The starting design is an antibody Fv set against a DUF115 domain-containing protein from the TACK group.

Target sequence: MAQALVEEYRFGRIVIEGKAYERDVIVTPSGVLSPWWRKEGHLLTLEDLEEAAEAQVDCVVIGTGYSGMMEVLDDVVERFRKKGVKVYIADTRKAVEIYNQLVQKGAKVLAAFHLTC

Starting design: VH: QVQLVQSGAEVKKPGASVKVSCKASGYTFTDYLINWMRQAPGQGLEWMGWIAPSDGDTKYADKFQGRVTFTLDTSISTAYMELSRLRSDDTAVYYCARPNWILQLFAYWGQGTLVTVSS VL: DVVMTQSPLSLPVTLGQPASISCRSSQSLVDSNGNTNLHWYLQKPGQSPQLLIYKASNRASGVPDRFSGSGSGTDFTLKISRVEAEDVGVYYCMQNLQTPYTFGQGTKLEIK

Modelled complex:
């Protein structure tokens, strides 16, 4: 259990390890990267994950926004599946729940959370 | 306030079973795993496993596999640990615990339940 | 299983003096992402264990700054700079790198 849980998520705000973030985040076993920007705001591509895609993890969790409006390209999913890494995609409210349960069960998780629409 | 309140002390004979309850309050029960530990008299702590209230998933330490069962009643925010085929070396204080959001560690503990196994 | 070994097992200390407790693991507690999965608990007489130090060196909320943790790999130390009467109890190191999670035997700190 190396990672902190998400304490709180609401539209545009997430609290991790006692710190509030009001920009999108990538969470790794090593820490939180924020702000996290995408080339196109409604689209997640593999390029948008940059070096975080190389983290040694059991699972990837993608929060697609409070209302689930971010699209995730198939190549993101395929890159991780090729490495035997499980990929979970949900709106960010549900993605935070998934993240917390996985981490508590001992998984190392890469999470990408879009905080707004 | 996060609180875990356990059932009272029990005295059992070898071969019997014991079921210890752990009632949670002050938080959303399904958000956090419940871990079980025990502590034999004059000895250290021993992790027994966990149960996930969100989906009922369990993990048991190999030593207890086949003798321990974790269950839930989510309607009353309560976790249970049942240990069967009791032996005298199962005499211990049994604890439930849950993590906090920063650490995912055993940060909140129940008060403990003494189980005594004697002939 | 990861074996956790503490020393000393009994630690009588004079009030106001420093105390030091050692913990050794049978394998490295540093995971592939660089996190150290070693934690310290205090069990005061008649109470449940309470978290003192997490990830080797971080104090839990409400823990006085006279408590400090150090070490990495397999060798870890908990220090109390000035022992107070309220510090009496049994100190445990614990690893959660892998299941089963395991504790040291405990170090009983007493005021002499």
């Amino acid at each position: 259990m190396a990672q902190a849980l998400v304490e709180e998520y609401r539209f545009g705000r997430i609290v991790i390890e006692g710190k509030a973030y009001e920009r999108d985040v990538i969470v790794t076993p090593s820490g939180v990267l924020s702000p996290w920007w995408r080339k196109e705001g409604h689209l997640l591509t593999l390029e948008d994950l940059e070096e975080a895609a190389e983290a040694q993890v059991d699972c990837v969790v993608i929060g697609t926004g409070y209302s689930g409006m971010m699209e995730v390209l198939d190549d993101v999913v395929e890159r991780f599946r090729k490495k035997g890494v499980k990929v979970y995609i949900a709106d960010t409210r549900k993605a935070v729940e998934i993240y917390n349960q996985l981490v508590q069960k001992g998984a190392k998780v890469l999470a990408a959370f879009h905080l707004t629409c | 306030q996060v609180q875990l309140v356990q059932s009272g002390a029990e005295v059992k004979k070898p071969g019997a079973s014991v079921k210890v309850s752990c009632k949670a309050s002050g938080y959303t029960f399904t958000d956090y795993l419940i871990n079980w530990m025990r502590q034999a008299p004059g000895q250290g702590l021993e992790w027994m496993g966990w149960i996930a209230p969100s989906d009922g998933d369990t993990k048991y330490a190999d030593k207890f596999q086949g003798r321990v069962t974790f269950t839930l009643d989510t309607s009353i925010s309560t976790a249970y640990m049942e240990l069967s085929r009791l032996r005298s070396d199962d005499t211990a204080v049994y604890y439930c615990a849950r993590p906090n959001w920063i650490l995912q560690l055993f940060a909140y503990w129940g008060q403990g339940t003494l189980v005594t196994v004697s002939s | 299983d990861v074996v956790m070994t503490q020393s000393p097992l009994s630690l009588p200390v004079t009030l106001g003096q420093p105390a030091s407790i050692s913990c050794r693991s049978s394998q490295s507690l540093v995971d592939s992402n660089g996190n150290t999965n070693l934690h310290w608990y205090l069990q005061k007489p008649g109470q449940s264990p309470q978290l003192l130090i997490y990830k080797a060196s971080n104090r839990a909320s409400g823990v006085p700054d006279r408590f400090s943790g150090s070490g990495s790999g397999t060798d870890f130390t908990l220090k109390i700079s000035r022992v107070e009467a309220e510090d009496v109890g049994v100190y445990y190191c614990m690893q959660n790198l892998q299941t089963p999670y395991t504790f040291g035997q405990g170090t009983k700190l007493e005021i002499k």

All structures and binding changes here come from a computational model that evaluates predicted interfaces, and none is measured. Binder residues carry H: (heavy chain) or L: (light chain), and unprefixed residues are the target's. Numbering is sequential along each chain.

CDR-H1 and CDR-H2 lie against a target helix bearing Gln101, Gln104 and Lys105. CDR-H3 reaches from that helix to the target's N-terminal loop and on to Glu7 and Glu17. The light chain touches Met1 and Pro29.

## H:Y32Q

Problem: H:Tyr32 in CDR-H1 rests against Leu5 in the N-terminal loop. What does glutamine do here?

Solution: The change is expected to hurt, so the starting design remains the incumbent. The mutant cannot be placed reliably, but a flexible, polar amide is probably a poorer partner for leucine than an aromatic ring.

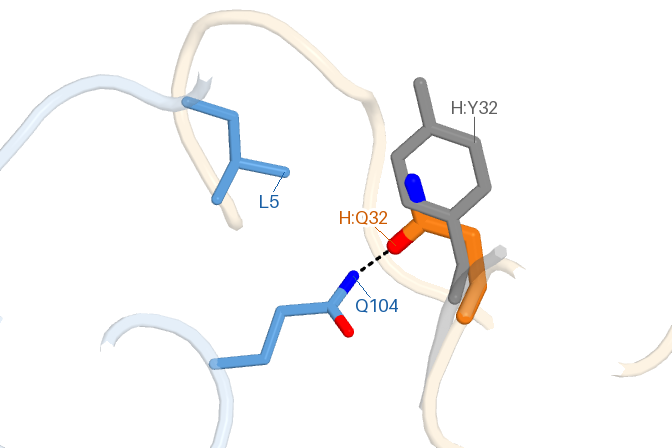
H:Y32Q beside Leu5 and Gln104, with the old side chain gray, the new one orange and target residues blue. Dashes in these pictures mark polar contacts in a single prediction; the text goes by what most predictions agree on, which may be fewer bonds.

## H:P99L

Problem: H:Pro99 in CDR-H3 only grazes Gln104. How does the larger leucine fare?

Solution: Leucine is expected to reduce affinity and is dropped. No trustworthy structure emerges, although proline's rigid backbone may help shape the loop.

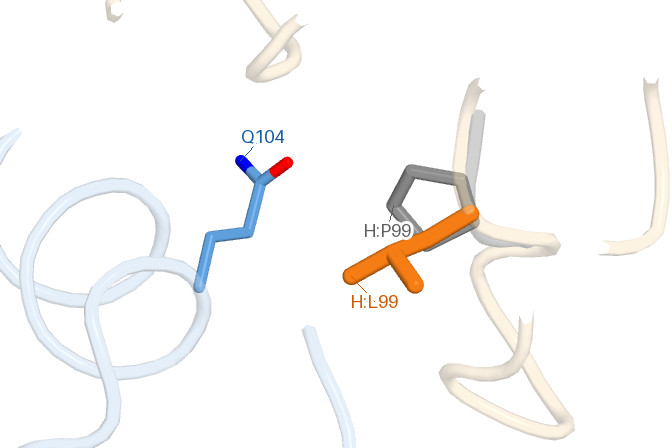
H:P99L beside target Gln104.

## H:W101H

Problem: H:Trp101 in CDR-H3 hydrogen-bonds to Leu5, backbone to backbone, and lies against Glu7, Glu17 and Gly18. What happens with histidine?

Solution: It is expected to help, and this mutant becomes the incumbent. H:His101 keeps the Leu5 bond and both touches and hydrogen-bonds to Glu7, a strand residue, while H:Ile102 gains contact with Glu17. A smaller, more polar ring plausibly suits this acidic patch.

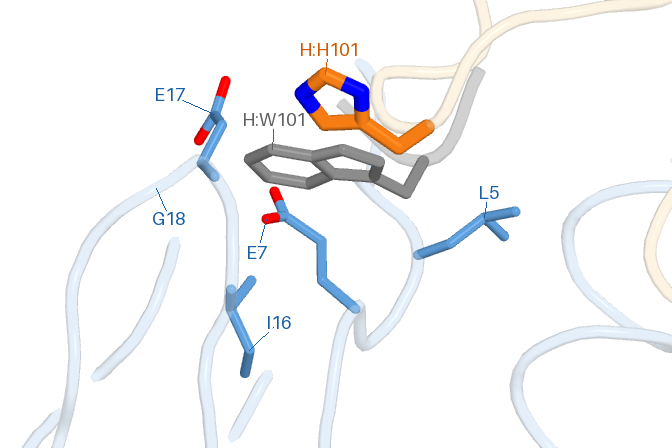
H:W101H with target Leu5, Glu7, Glu17 and Gly18.

## H:L33T

Problem: H:Leu33 in CDR-H1 hydrogen-bonds through its backbone to Gln104 and nestles against Gln104 and Lys105. What does threonine do in its place?

Solution: This change is expected to hurt badly, and leucine stays. The mutant's placement is uncertain, but a short, beta-branched side chain may fail to cover the helix surface that leucine reaches.

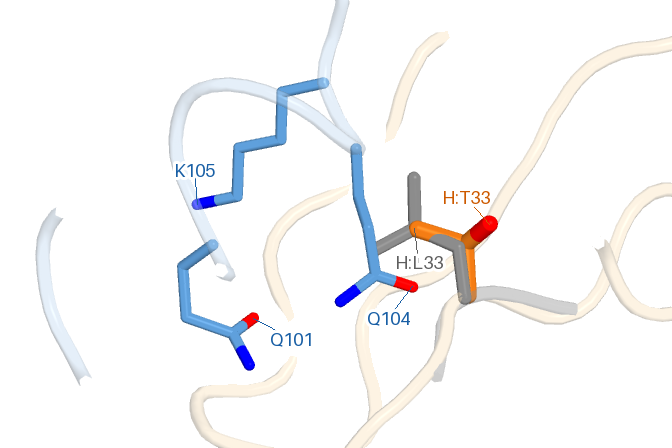
H:L33T, overlaid on the earlier design's pose, with target Gln101, Gln104 and Lys105.

## H:L33Y

Problem: What if H:Leu33, lying against Gln104 and Lys105, becomes the larger, aromatic tyrosine?

Solution: Tyrosine is expected to reduce affinity sharply, so the incumbent stands. No dependable geometry is available to inspect, though the rigid ring may be too bulky beside the helix.

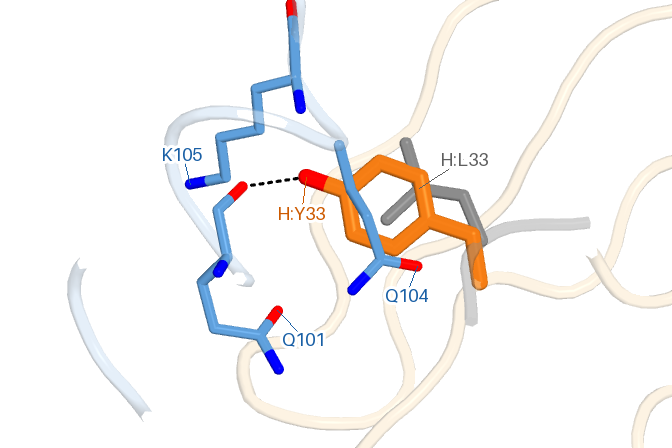
H:L33Y with target Gln101, Gln104 and Lys105.

## H:L33F

Problem: Phenylalanine offers the ring without the hydroxyl. How does it compare with H:Leu33 against Gln104 and Lys105?

Solution: It too is expected to hurt greatly and is set aside. The binding arrangement is again unresolved. Since both aromatics fare poorly, size or shape is a likelier cause than the hydroxyl.

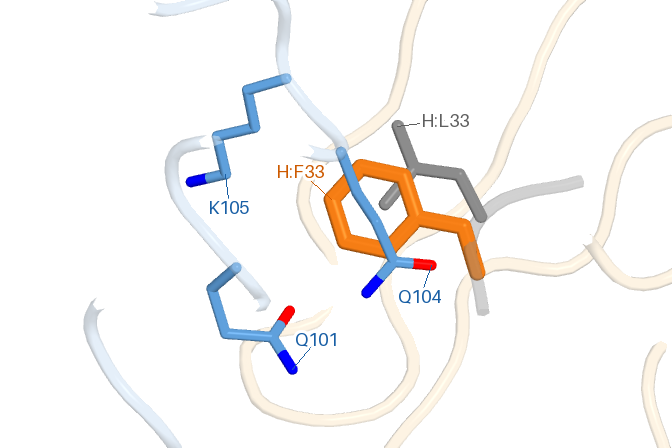
H:L33F with target Gln101, Gln104 and Lys105.

## H:L103A

Problem: H:Leu103 in CDR-H3 contacts Leu5, Val103 and Gln104. What follows from trimming it to alanine?

Solution: The change is expected to enhance affinity greatly and is carried forward. H:Ala103 still touches Val103 and Gln104, and its backbone now hydrogen-bonds to that of Gln3. H:Ile102 meets Ala2, while H:Gln104 and L:Asn37 gain hydrogen bonds to the backbones of Val103 and Ala2, respectively. Removing bulk seems to let the N-terminal loop settle against the binder.

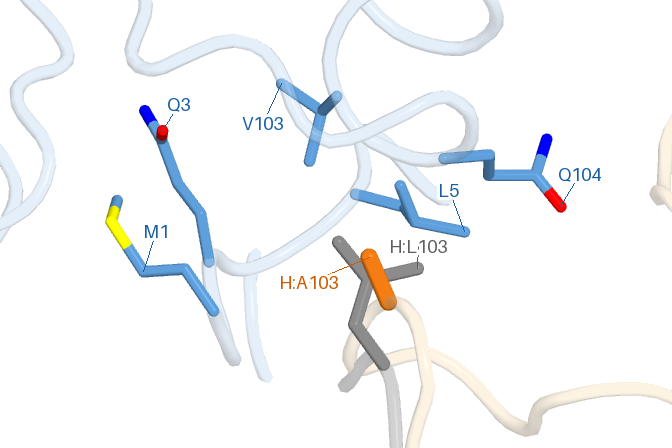
H:L103A with target Met1, Gln3, Leu5, Val103 and Gln104.

## H:Q104T

Problem: In the incumbent, H:Gln104 of CDR-H3 hydrogen-bonds to the target backbone at Met1, Val103 and Gln104. How does threonine compare?

Solution: Threonine is expected to help and joins the incumbent. H:Thr104 gives up those bonds and simply leans on target Gln104, which H:Pro99 now also presses against. A compact side chain may allow a closer fit, and bonds made by a flexible glutamine may scarcely repay the cost of immobilizing it.

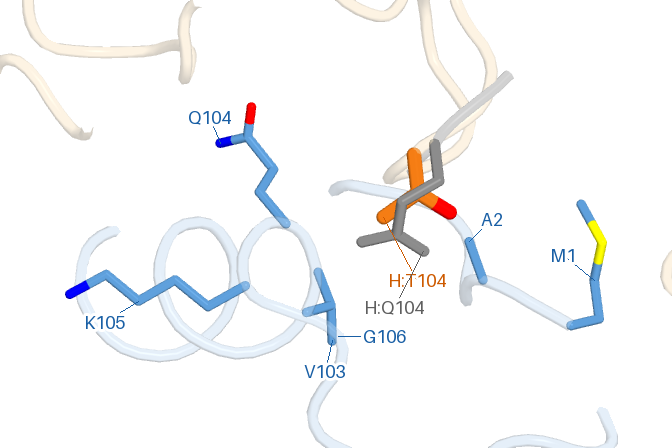
H:Q104T with target Met1, Val103, Gln104 and Lys105.

## H:L33N

Problem: H:Leu33 still covers Gln104 and Lys105. What does asparagine, similar in size but polar, do here?

Solution: It is expected to reduce affinity, and leucine is retained. H:Asn33 keeps the Gln104 contacts and adds a hydrogen bond to that residue's backbone, but leaves Lys105. H:Thr30, H:Asp31 and H:Ser54 lose their hydrogen bonds to Gln101, and some new packing elsewhere apparently fails to compensate. Taken with the threonine and aromatic mutants, this suggests that both leucine's shape and its nonpolar surface matter.

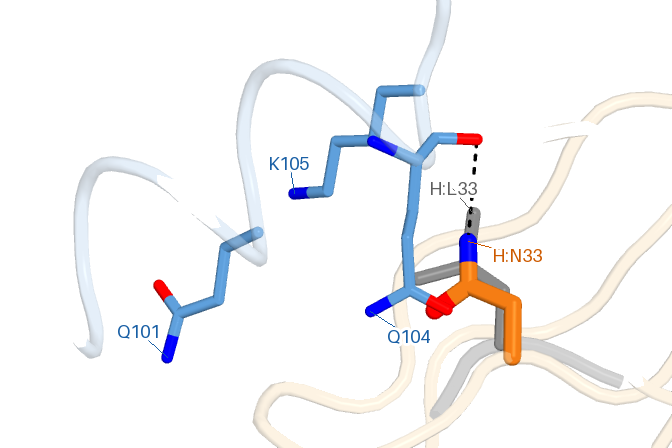
H:L33N with target Gln101, Gln104 and Lys105.

## H:I102T

Problem: H:Ile102 in CDR-H3 touches the loop residues Ala2 and Glu17. What is the effect of threonine?

Solution: Predicted affinity is about the same, so isoleucine stays. H:Thr102 contacts Ala2 and Gln3 and hydrogen-bonds to Glu17, while its neighbors add packing against Leu5 and Glu17. The new polar bond may roughly balance the lost nonpolar surface.

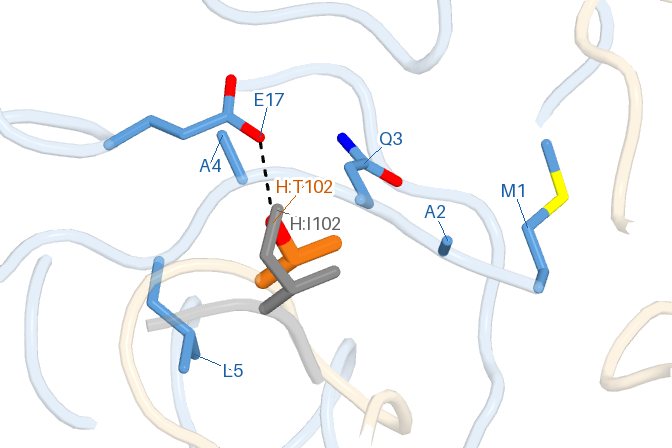
H:I102T with target Ala2, Gln3, Leu5 and Glu17.

## H:D57L

Problem: H:Asp57 in CDR-H2 sits against Lys105 and forms a salt bridge with it. What happens with leucine?

Solution: The change is expected to hurt severely and is discarded. H:Leu57 only brushes Lys105, although H:Ala103 gains contact with Leu5. The likely cause is that the lysine loses a negatively charged partner, a role no hydrocarbon can fill.

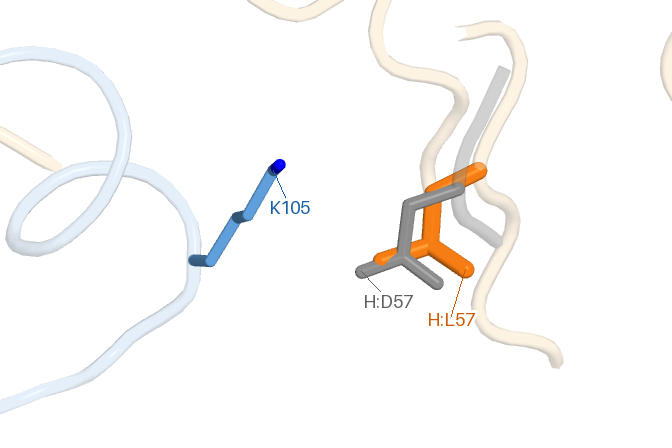
H:D57L beside target Lys105.

## H:P99L in the current loop

Problem: With CDR-H3 altered around it, H:Pro99 now rests against Gln104. How does leucine fare in this setting?

Solution: Once more it is expected to hurt, and proline remains. H:Leu99 touches Gln104, but H:Ala103 loses contact with Val103 and Gln104. Extra bulk or a looser backbone probably disturbs the loop's fit on the helix.

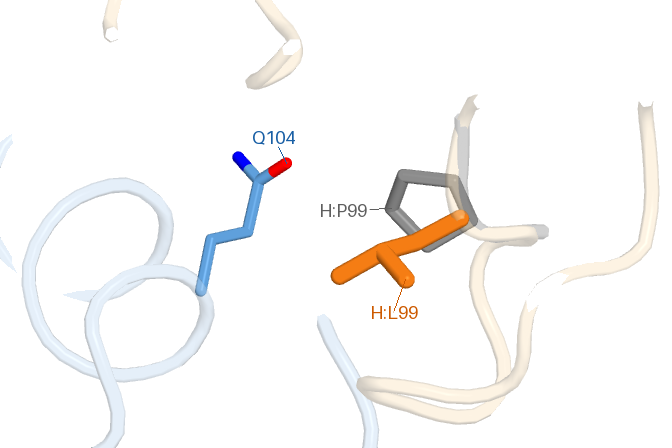
H:P99L beside target Gln104.

## H:H101W

Problem: H:His101 now pairs with the Leu5 backbone and touches Glu7. What does restoring tryptophan do?

Solution: The reversal is expected to reduce affinity, so histidine is kept. H:Trp101 holds those contacts and adds Glu17, and H:Ala103 reaches Leu5, so contacts alone do not explain the result. Histidine is preferred even without its earlier hydrogen bond to Glu7, which points tentatively to size or polarity.

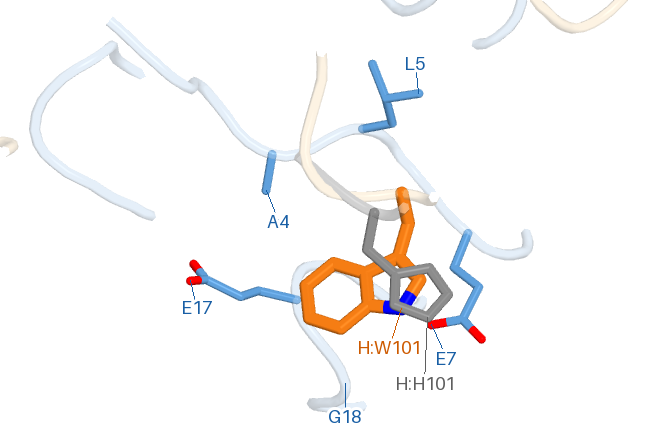
H:H101W with target Leu5, Glu7, Glu17 and Gly18.

## H:A103M

Problem: H:Ala103 pairs with the Gln3 backbone and touches Val103 and Gln104. What does a long, flexible methionine do?

Solution: Methionine is expected to hurt, leaving alanine in place. H:Met103 trades those contacts for packing against Ala2. H:Ile102 and L:Asn37 lose their hold on Ala2, and H:Thr104 leaves Gln104. As with leucine, bulk here appears to prevent a close approach of the backbones.

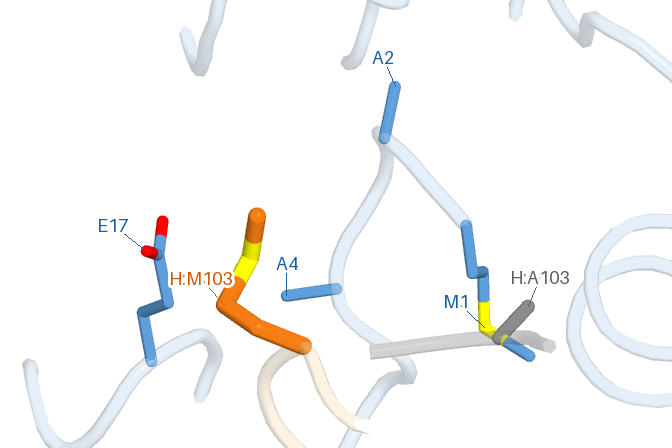
H:A103M, with the old binder overlaid on the new pose, near target Met1, Ala2, Ala4 and Glu17.

## L:T36I

Problem: L:Thr36 in CDR-L1 makes no consistent contact with the target. What is the effect of isoleucine?

Solution: Affinity is expected to stay essentially level, and the incumbent is unchanged. L:Ile36 has no lasting contact either. The salt bridge from L:Lys55 to Glu17 disappears, which suggests that it contributes little.

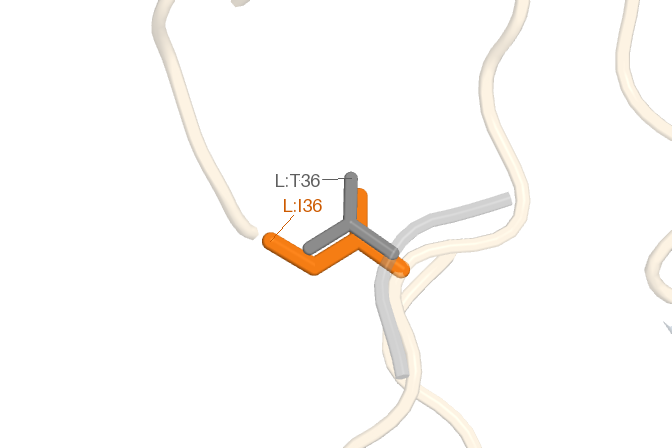
L:T36I, with no target residue near enough to be drawn.

## L:D31N

Problem: L:Asp31 in CDR-L1 makes only glancing contact with Met1. What happens when it becomes the neutral asparagine?

Solution: This change is expected to reduce affinity and is not kept. L:Asn31 has no persistent target contact, and so small a difference explains little. Aspartate might attract the positively charged N-terminus or support its own loop.

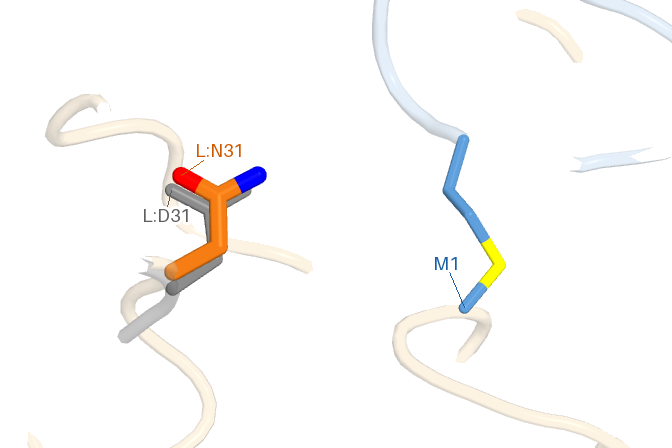
L:D31N beside target Met1.

## The resulting design

The best design overall is H:W101H+H:L103A+H:Q104T. It is expected to bind far better than the start, and its interface is predicted with confidence.

Final design: VH: QVQLVQSGAEVKKPGASVKVSCKASGYTFTDYLINWMRQAPGQGLEWMGWIAPSDGDTKYADKFQGRVTFTLDTSISTAYMELSRLRSDDTAVYYCARPNHIATLFAYWGQGTLVTVSS VL: DVVMTQSPLSLPVTLGQPASISCRSSQSLVDSNGNTNLHWYLQKPGQSPQLLIYKASNRASGVPDRFSGSGSGTDFTLKISRVEAEDVGVYYCMQNLQTPYTFGQGTKLEIK

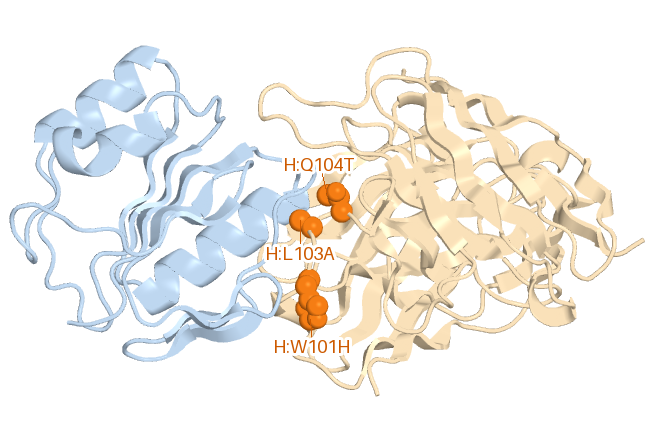
The whole final complex, with the target pale blue, the binder pale orange and side chains that differ from the start as orange spheres.

## What this target wants

Along the target helix, the predictions favor a medium-sized aliphatic side chain, H:Leu33, against Gln104 and Lys105, and a negative charge, H:Asp57, facing Lys105. H:Trp50 and H:Asp55 also engage that lysine, and H:Thr30, H:Asp31 and H:Ser54 hydrogen-bond to Gln101, though no mutant tests these positions.

In CDR-H3, the predictions favor compact residues: H:Pro99 and H:Thr104 against Gln104, H:His101 beside Glu7, and above all H:Ala103, whose small size seems to permit backbone pairing with the N-terminal loop. Heavy position 102 accepts isoleucine or threonine. The aromatic H:Tyr32 is preferred to glutamine beside Leu5, and L:Asp31 to asparagine for less evident reasons.

The predictions argue against aromatic or small polar residues at heavy position 33, leucine in place of H:Asp57, and added bulk at heavy positions 99, 101, 103 and 104. Against this target, a close fit appears to matter more than extra side-chain contacts.